How does a small helical protein hold on to a surface where greasy side chains lie among charged and polar ones? It has to cover the former without stranding the latter. That was the problem posed by our target, an OB domain-containing protein from Bacillus, and the binder was a 91-residue minibinder.

Target sequence: MELDEIKQYVTHLSEELRLNAVHEQHVIIGGKIVNIIPPFIKENSIFIVSIDDGIGTMNVLVSDDFMSQFKEEVVLGEYVFFEGFANVVSRSIKNEVKKDVSVFAYSLKDITKDEKVL

Starting binder: SKLSKKEKLRLIAQQLDILKDFARLVLRLAKKGSSKSEPVKKMKKDVIDIAANMLDVVKEEIEEEEDEDIREELEEIYEKLMFLFIELKSN

This is the structural model for those sequences.
């Protein structure tokens, strides 16, 4: 799936979100799953799913229940579209304030519906 | 898999930080008043369940830990989790 196709289904591309994110903003982001980091505490815990949309990567945080619900869709190398809320955390690194942007997702967007832009 | 005691502690602390971020997001969304939506309700249930599970796991780690310094750090994590869990249940 190419970048121009991904654009049709998302509110933000990865780098647009990283630069322009408003904390707690409702977002739809998508791309190819390139990493899934399971939690140390596996029962009722948080997974980190990294997506690559062709211009960058974004970390998506999801519950164990989410992973169970979408276990056939959330697979390395597959294209998925997450619905969630932007998580913007500011921290000091080397005397600079840096933003760390991720997404807490609650569902997947079904791109086979009329919700795509034609 | 087998992890060193220090690596276990680091991973537990990392998960606490992620849970804090998730909890703060959910609490603020719920406070906005328009967030009676199913997404926010689902996320709130998820974060409560995750917090409850982490409390149980950290408690077991405290009971099994023989190193006093590591046990003290786990007890600090447990206390932070408990305050977070109470805040989630109260709102």
């Amino acid at each position: 799936m190419e970048l121009d196709e991904i654009k049709q289904y998302v509110t933000h591309l990865s780098e647009e979100l990283r630069l322009n994110a408003v904390h707690e903003q409702h977002v739809i982001i998508g791309g190819k799953i390139v990493n899934i980091i399971p939690p140390f505490i596996k029962e009722n815990s948080i997974f980190i799913v990294s997506i690559d949309d062709g211009i960058g990567t974004m970390n998506v945080l999801v519950s164990d229940d989410f992973m169970s619900q979408f276990k056939e869709e959330v697979v390395l190398g597959e294209y998925v579209f997450f619905e969630g809320f932007a998580n913007v955390v500011s921290r000091s690194i080397k005397n600079e304030v840096k933003k760390d942007v991720s997404v807490f997702a609650y569902s997947l967007k079904d791109i086979t519906k009329d919700e795509k832009v034609l | 898999s087998k992890l060193s005691k220090k690596e276990k502690l680091r991973l537990i602390a990392q998960q606490l930080d992620i849970l804090k971020d998730f909890a703060r997001l959910v609490l603020r969304l719920a406070k906005k008043g328009s967030s009676k939506s199913e997404p926010v309700k689902k996320m709130k249930k998820d974060v409560i369940d995750i917090a409850a599970n982490m409390l149980d796991v950290v408690k077991e780690e405290i009971e099994e830990e023989e190193d006093e310094d590591i046990r003290e750090e786990l007890e600090e994590i447990y206390e932070k989790l408990m305050f977070l869990f109470i805040e989630l249940k109260s709102n």

The binder's first helix ran from the target's loop residue F40 across I46, F104 and F85 to E24, all on strands. Its second helix lay against the target's Y106, S63 and the loop around N44.

Every structure and outcome here was a prediction, with no measured affinity behind it. At each step, a script made substitutions in the best design so far, the parent, and the result was compared with that parent.

## Step 1: L19Q and L29K

We begin on the binder's first helix, where L19 only grazed the target's I46 and L29 rested on F85. The calculation disfavored L19Q with L29K.

Q19 remained peripheral, while K29 kept F85 and hydrogen-bonded to the backbone of E24. Among other shifts, the binder's L25 lost F104 and its I18 lost L61. The new polar contact may not have repaid that lost packing.

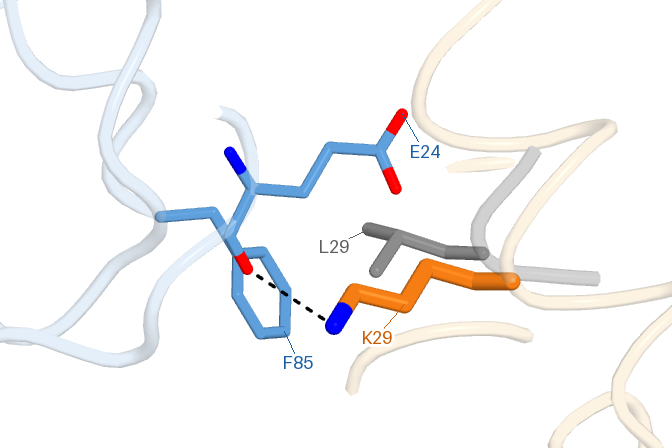
L29K beside the target's E24 and F85, with the old side chain gray, the new one orange and target residues blue. Each close-up shows one of several predicted models, with close polar atoms joined by dashes; the description keeps to bonds found in a majority of the models.

## Step 2: I18V and M43Q

I18, on the first helix, touched the target's I46, L61 and F104, and M43, on the second, touched F85 and Y106. Together, I18V and M43Q were strongly disfavored.

V18 reached only I46, Q43 reached only Y106, and the binder's L25 slipped off F85. A shorter side chain and a more polar one probably left the aromatic patch poorly covered, though their shares could not be separated.

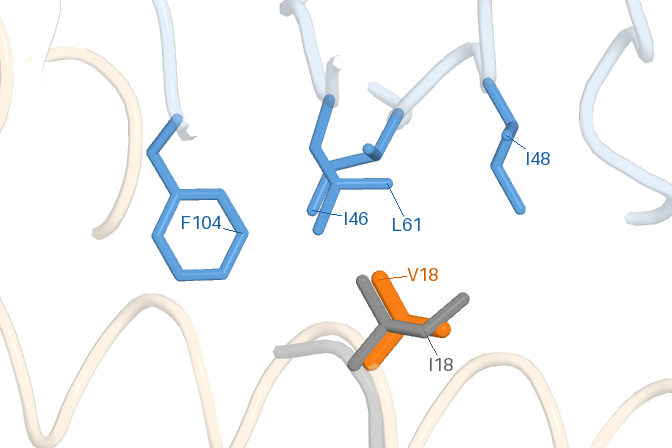
I18V with the target's I46, I48, L61 and F104.

## Step 3: I18L and N53A

I18L revisited the same hydrophobic cluster. N53A replaced a second-helix residue that touched the target's E43 and N44 and hydrogen-bonded to the E43 backbone. The calculation was indifferent, and the parent stayed.

L18 held I46 and L61 but not F104, and A53 hardly reached the loop. Apparently leucine supplied enough bulk, and the hydrogen bond was dispensable in this pairing.

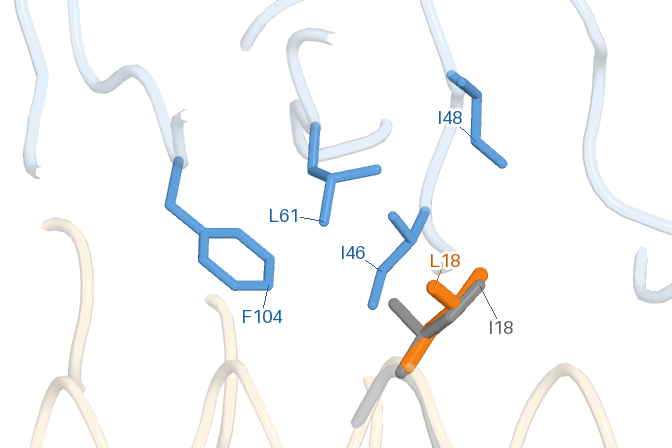
I18L with the target's I46, I48, L61 and F104.

## Step 4: L19I and R28S

L19I altered the leucine at the fringe of the target's I46, while R28S replaced a first-helix arginine salt-bridged to E24. This pair was favored and became the parent.

I19 made no lasting target contact, and S28 hydrogen-bonded to E24. Elsewhere, the binder's Q15 gained a hydrogen bond to S45 and its I18 lost L61. Serine may have satisfied E24 without the cost of ordering a long, flexible side chain, but neither substitution was tested alone.

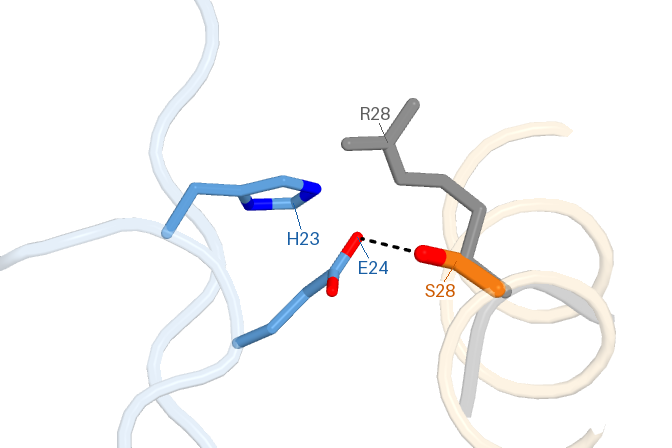
R28S near the target's H23 and E24.

## Step 5: L29S and K32T

Toward the end of the first helix, L29 lay on the target's F85 and K32 formed a salt bridge with E24. The calculation came down heavily against L29S with K32T.

S29 left F85 and merely brushed E24, and T32 had no stable partner. Giving up ring coverage and the remaining salt bridge to E24 at once was the likely cause.

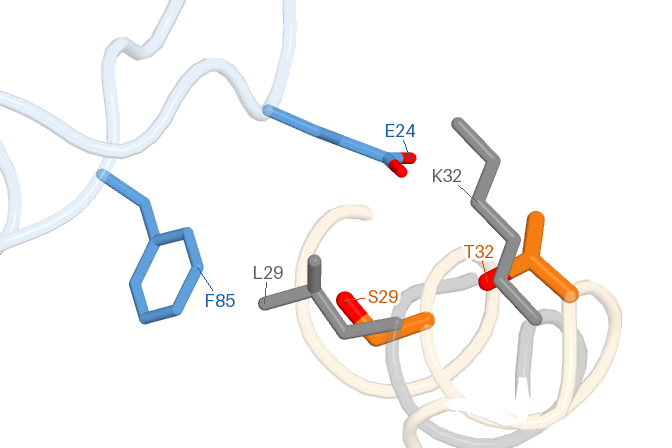
L29S and K32T with the target's E24 and F85.

## Step 6: D21T and L29V

D21, midway along the first helix, leaned on the target's F104, and L29 on F85. With D21T and L29V the prediction hardly moved, so neither was kept.

T21 retained F104, and V29 touched both F85 and E24. Neighbors adjusted: the binder's V40 reached F85, while its L25 traded E24 and F104 for N87. A smaller side chain at 29 seemed acceptable when it stayed hydrophobic.

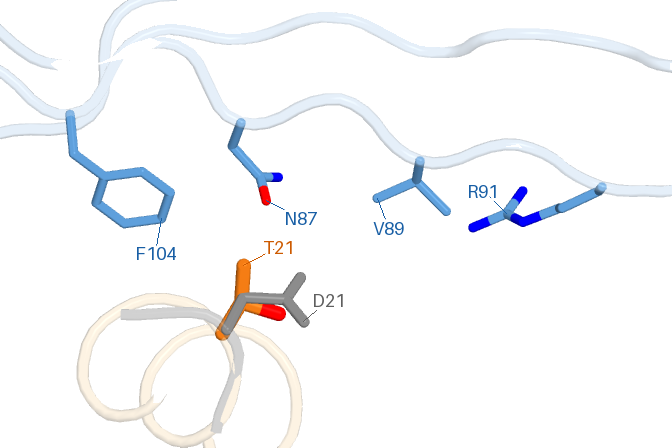
D21T among the target's N87, V89, R91 and F104.

## Step 7: L11T and D21S

L11, early in the first helix, sat against the target's F40, and D21 against F104. The combination of L11T and D21S was disfavored.

Yet T11 and S21 kept those same partners, so the contacts did not explain the result. One possibility is that both new residues suited a helix less well.

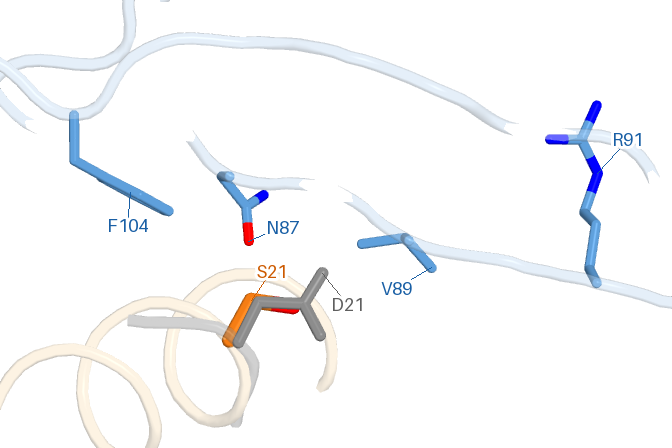
D21S among the target's N87, V89, R91 and F104.

## Step 8: K8G

K8G removed a first-helix side chain that lay against the target's F40. The calculation showed no real preference, and the parent was retained.

G8 scarcely met the ring. The binder's L3 and L11 still touched it, which presumably made the lysine redundant.

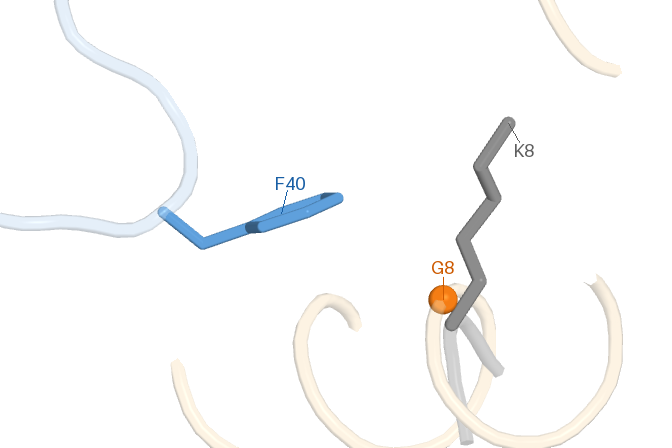
K8G beside the target's F40.

## Step 9: L25A and D49L

L25, on the first helix, spanned the target's E24, F85 and F104, whereas D49, on the second, only skimmed N44. L25A with D49L was disfavored by a wide margin.

The binder could no longer be placed reliably, so there were no new contacts to interpret. Losing the leucine between two aromatic rings was a plausible cause, although L49 may have contributed.

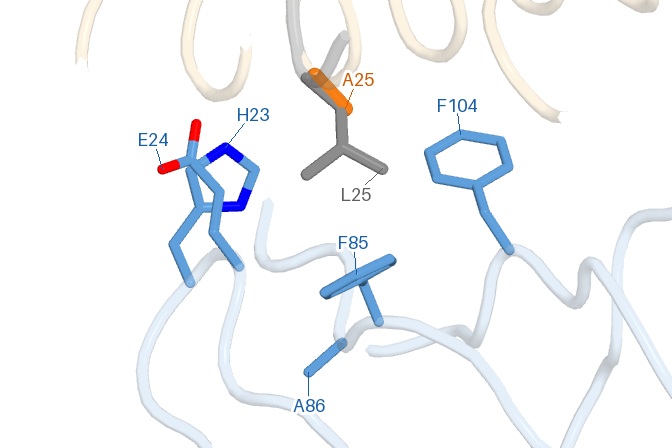
L25A with the target's H23, E24, F85, A86 and F104.

## Step 10: L25H and K42R

L25H put a polar ring in that same position. K42R changed a second-helix lysine that lay just within reach of the target's S63, D65, Q69 and Y106. The calculation disfavored the pair.

H25 kept the leucine's partners and hydrogen-bonded to N87, and R42 bonded to the Y106 backbone, though the binder's D21 lost F104. Why did extra hydrogen bonds not help? Perhaps burying histidine between phenylalanines cost more in lost hydration than they returned.

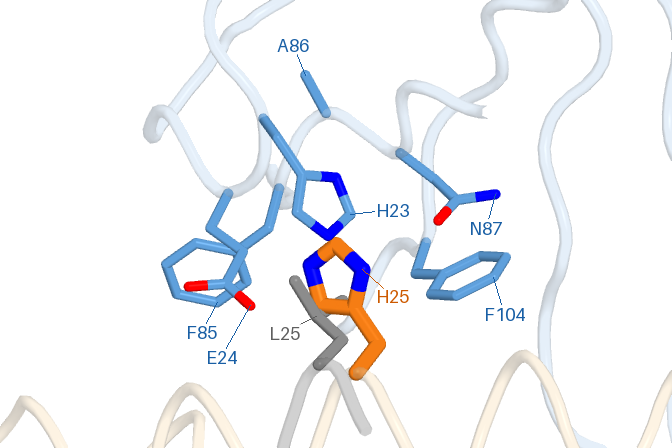
L25H with the target's H23, E24, F85, A86, N87 and F104.

## Step 11: S28H and L29E

S28 hydrogen-bonded to the target's E24, and its neighbor L29 covered F85. Introducing S28H and L29E gave a design that was sharply disfavored.

H28 preserved the hydrogen bond. E29, however, abandoned F85 and put its negative charge near E24, while the binder's L25 lost F104. Repulsion and an uncovered ring together offered the likeliest explanation.

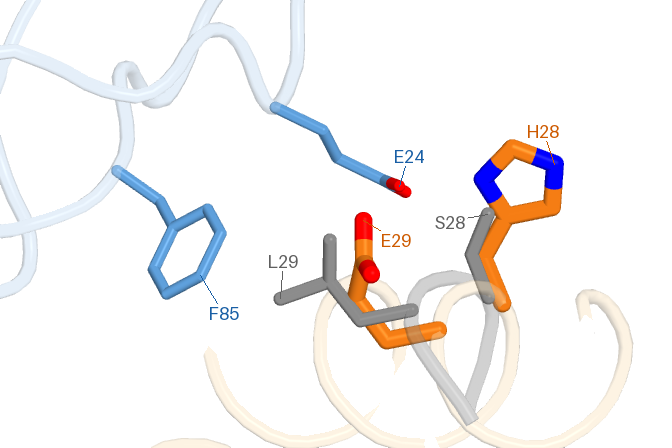
L29E and S28H with the target's E24 and F85.

## Step 12: K45R and N53S

On the second helix, K45 made only glancing contact with the target's D65, while N53 bonded to the E43 backbone and touched N44. K45R with N53S came out about level and was not carried forward.

R45 found no consistent partner, S53 hydrogen-bonded to N44, and the binder's K42 gained a salt bridge with D65. These polar contacts seemed largely interchangeable, perhaps because water competed for them.

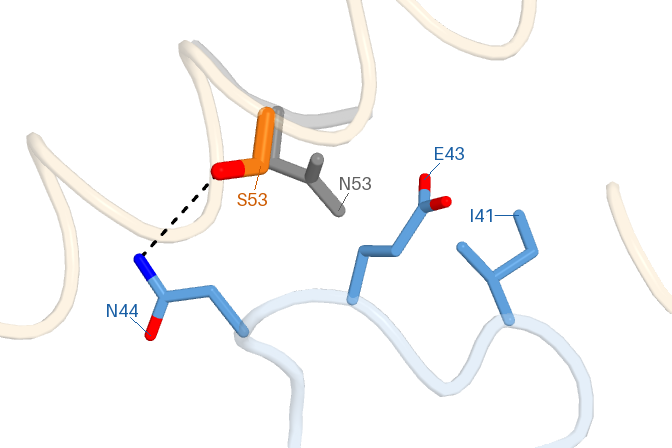
N53S beside the target's I41, E43 and N44.

## Step 13: K36Y

K36 sat in the loop between the binder's first two helices, with no persistent target contact. K36Y was favored by the calculation and became the parent.

Y36 hydrogen-bonded to the target's H26 and nestled against both H26 and F85, and the binder's V40 also reached F85. Here the credit belonged to one substitution. Tyrosine probably suited the spot by offering a ring for packing and a hydroxyl for hydrogen bonding.

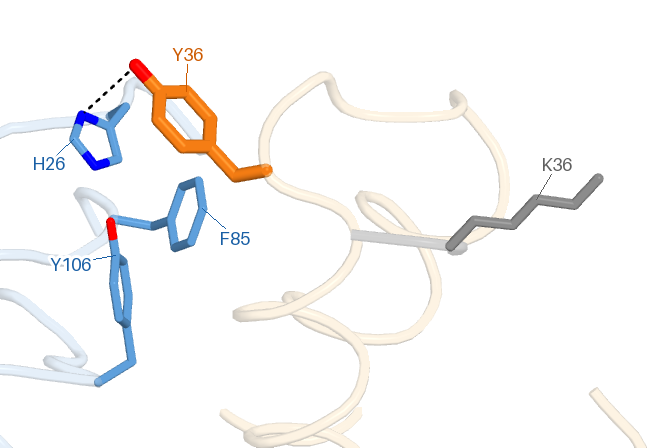
K36Y with the target's H26, F85 and Y106, the old binder laid onto the new pose.

## Step 14: L25T and K42I

L25 still bridged the target's E24, F85 and F104, and K42 was just brushing Q69. The calculation went against L25T with K42I.

T25 kept only F104, and I42 had no regular contact. The binder's I18 also lost F104, its V40 lost F85 and its Q15 lost I41. As with alanine and histidine, the result suggested that position 25 needed both bulk and hydrophobicity, though each came with a second substitution.

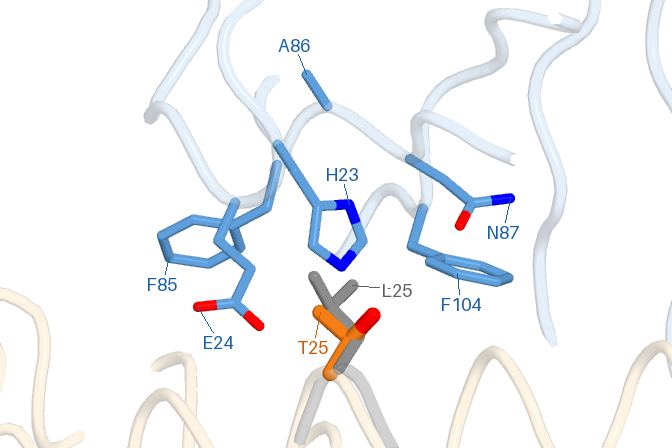
L25T with the target's H23, E24, F85, A86, N87 and F104.

## Step 15: E63D

E63D shortened an acidic residue on the binder's second helix that had no sustained target contact. It was neither favored nor disfavored, and the parent stood.

D63 also stayed clear of the target, so preserving the charge there presumably left the interface undisturbed.

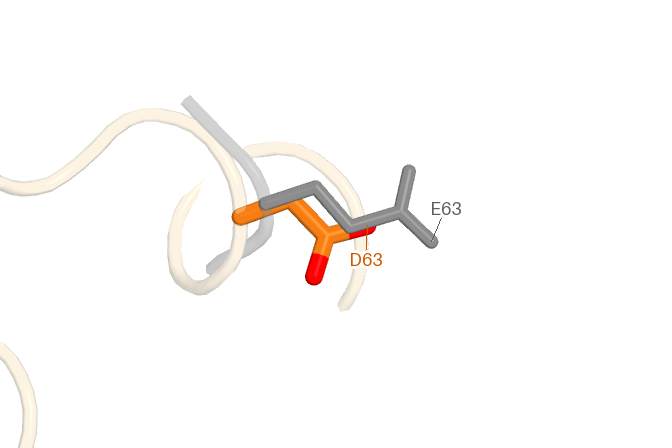
E63D, with no target residue close enough to be drawn.

## Step 16: L11A and D46E

L11 touched the target's F40. D46, on the second helix, hydrogen-bonded to S63 but sat near the like charge of D65. L11A with D46E made little difference and was not adopted.

A11 still met F40, and E46 kept both the hydrogen bond and the unfavorable neighbor, so the local chemistry was much the same. Tolerance of alanine also suggested that lost bulk at 11 was not enough to explain step 7.

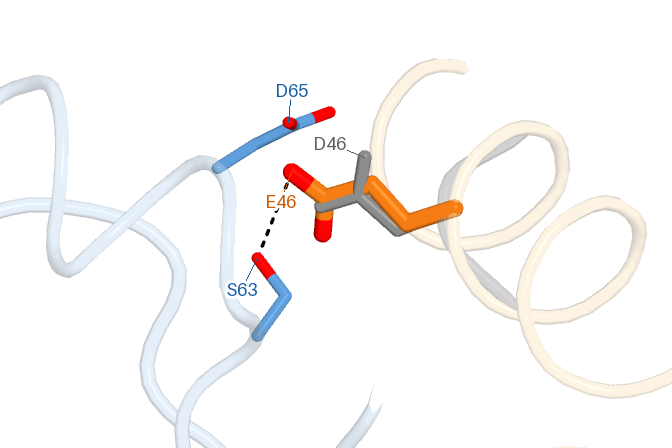
D46E beside the target's S63 and D65.

## The design and its target

The best design was the one from step 13, carrying L19I, R28S and K36Y. The calculation strongly favored it over the start, and its predicted interface was confident.

Final binder: SKLSKKEKLRLIAQQLDIIKDFARLVLSLAKKGSSYSEPVKKMKKDVIDIAANMLDVVKEEIEEEEDEDIREELEEIYEKLMFLFIELKSN

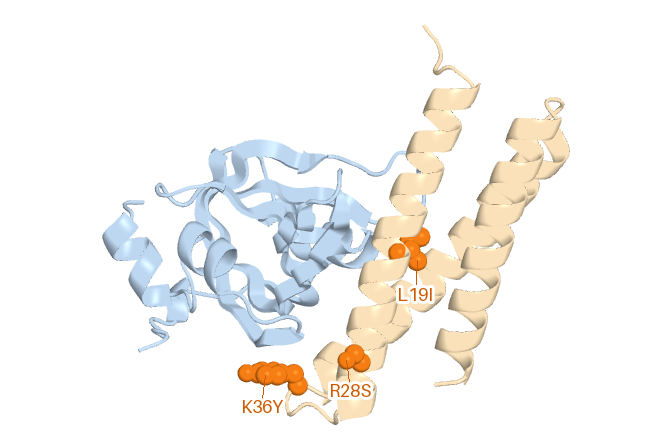
The whole final complex, with the target pale blue, the binder pale orange and side chains that differ from the start as orange spheres.

So what did this target want? Above all, the predictions favored hydrophobic cover over its F85, F104 and neighboring I46. On the binder, that meant leucine at 25, leucine or valine at 29, isoleucine or leucine at 18 and methionine at 43, although the evidence came from paired substitutions. The clearest single gain was tyrosine at 36, extending that cover to the target's H26.

Beside the target's E24, the predictions favored a serine hydrogen bond from binder position 28, introduced alongside I19, with the K32 salt bridge retained. Binder positions 8 and 53 were more forgiving. The changes to avoid were small or polar residues at 25, polar or charged ones at 29, especially an acid facing E24, and extra hydrogen bonds gained at the expense of hydrophobic packing.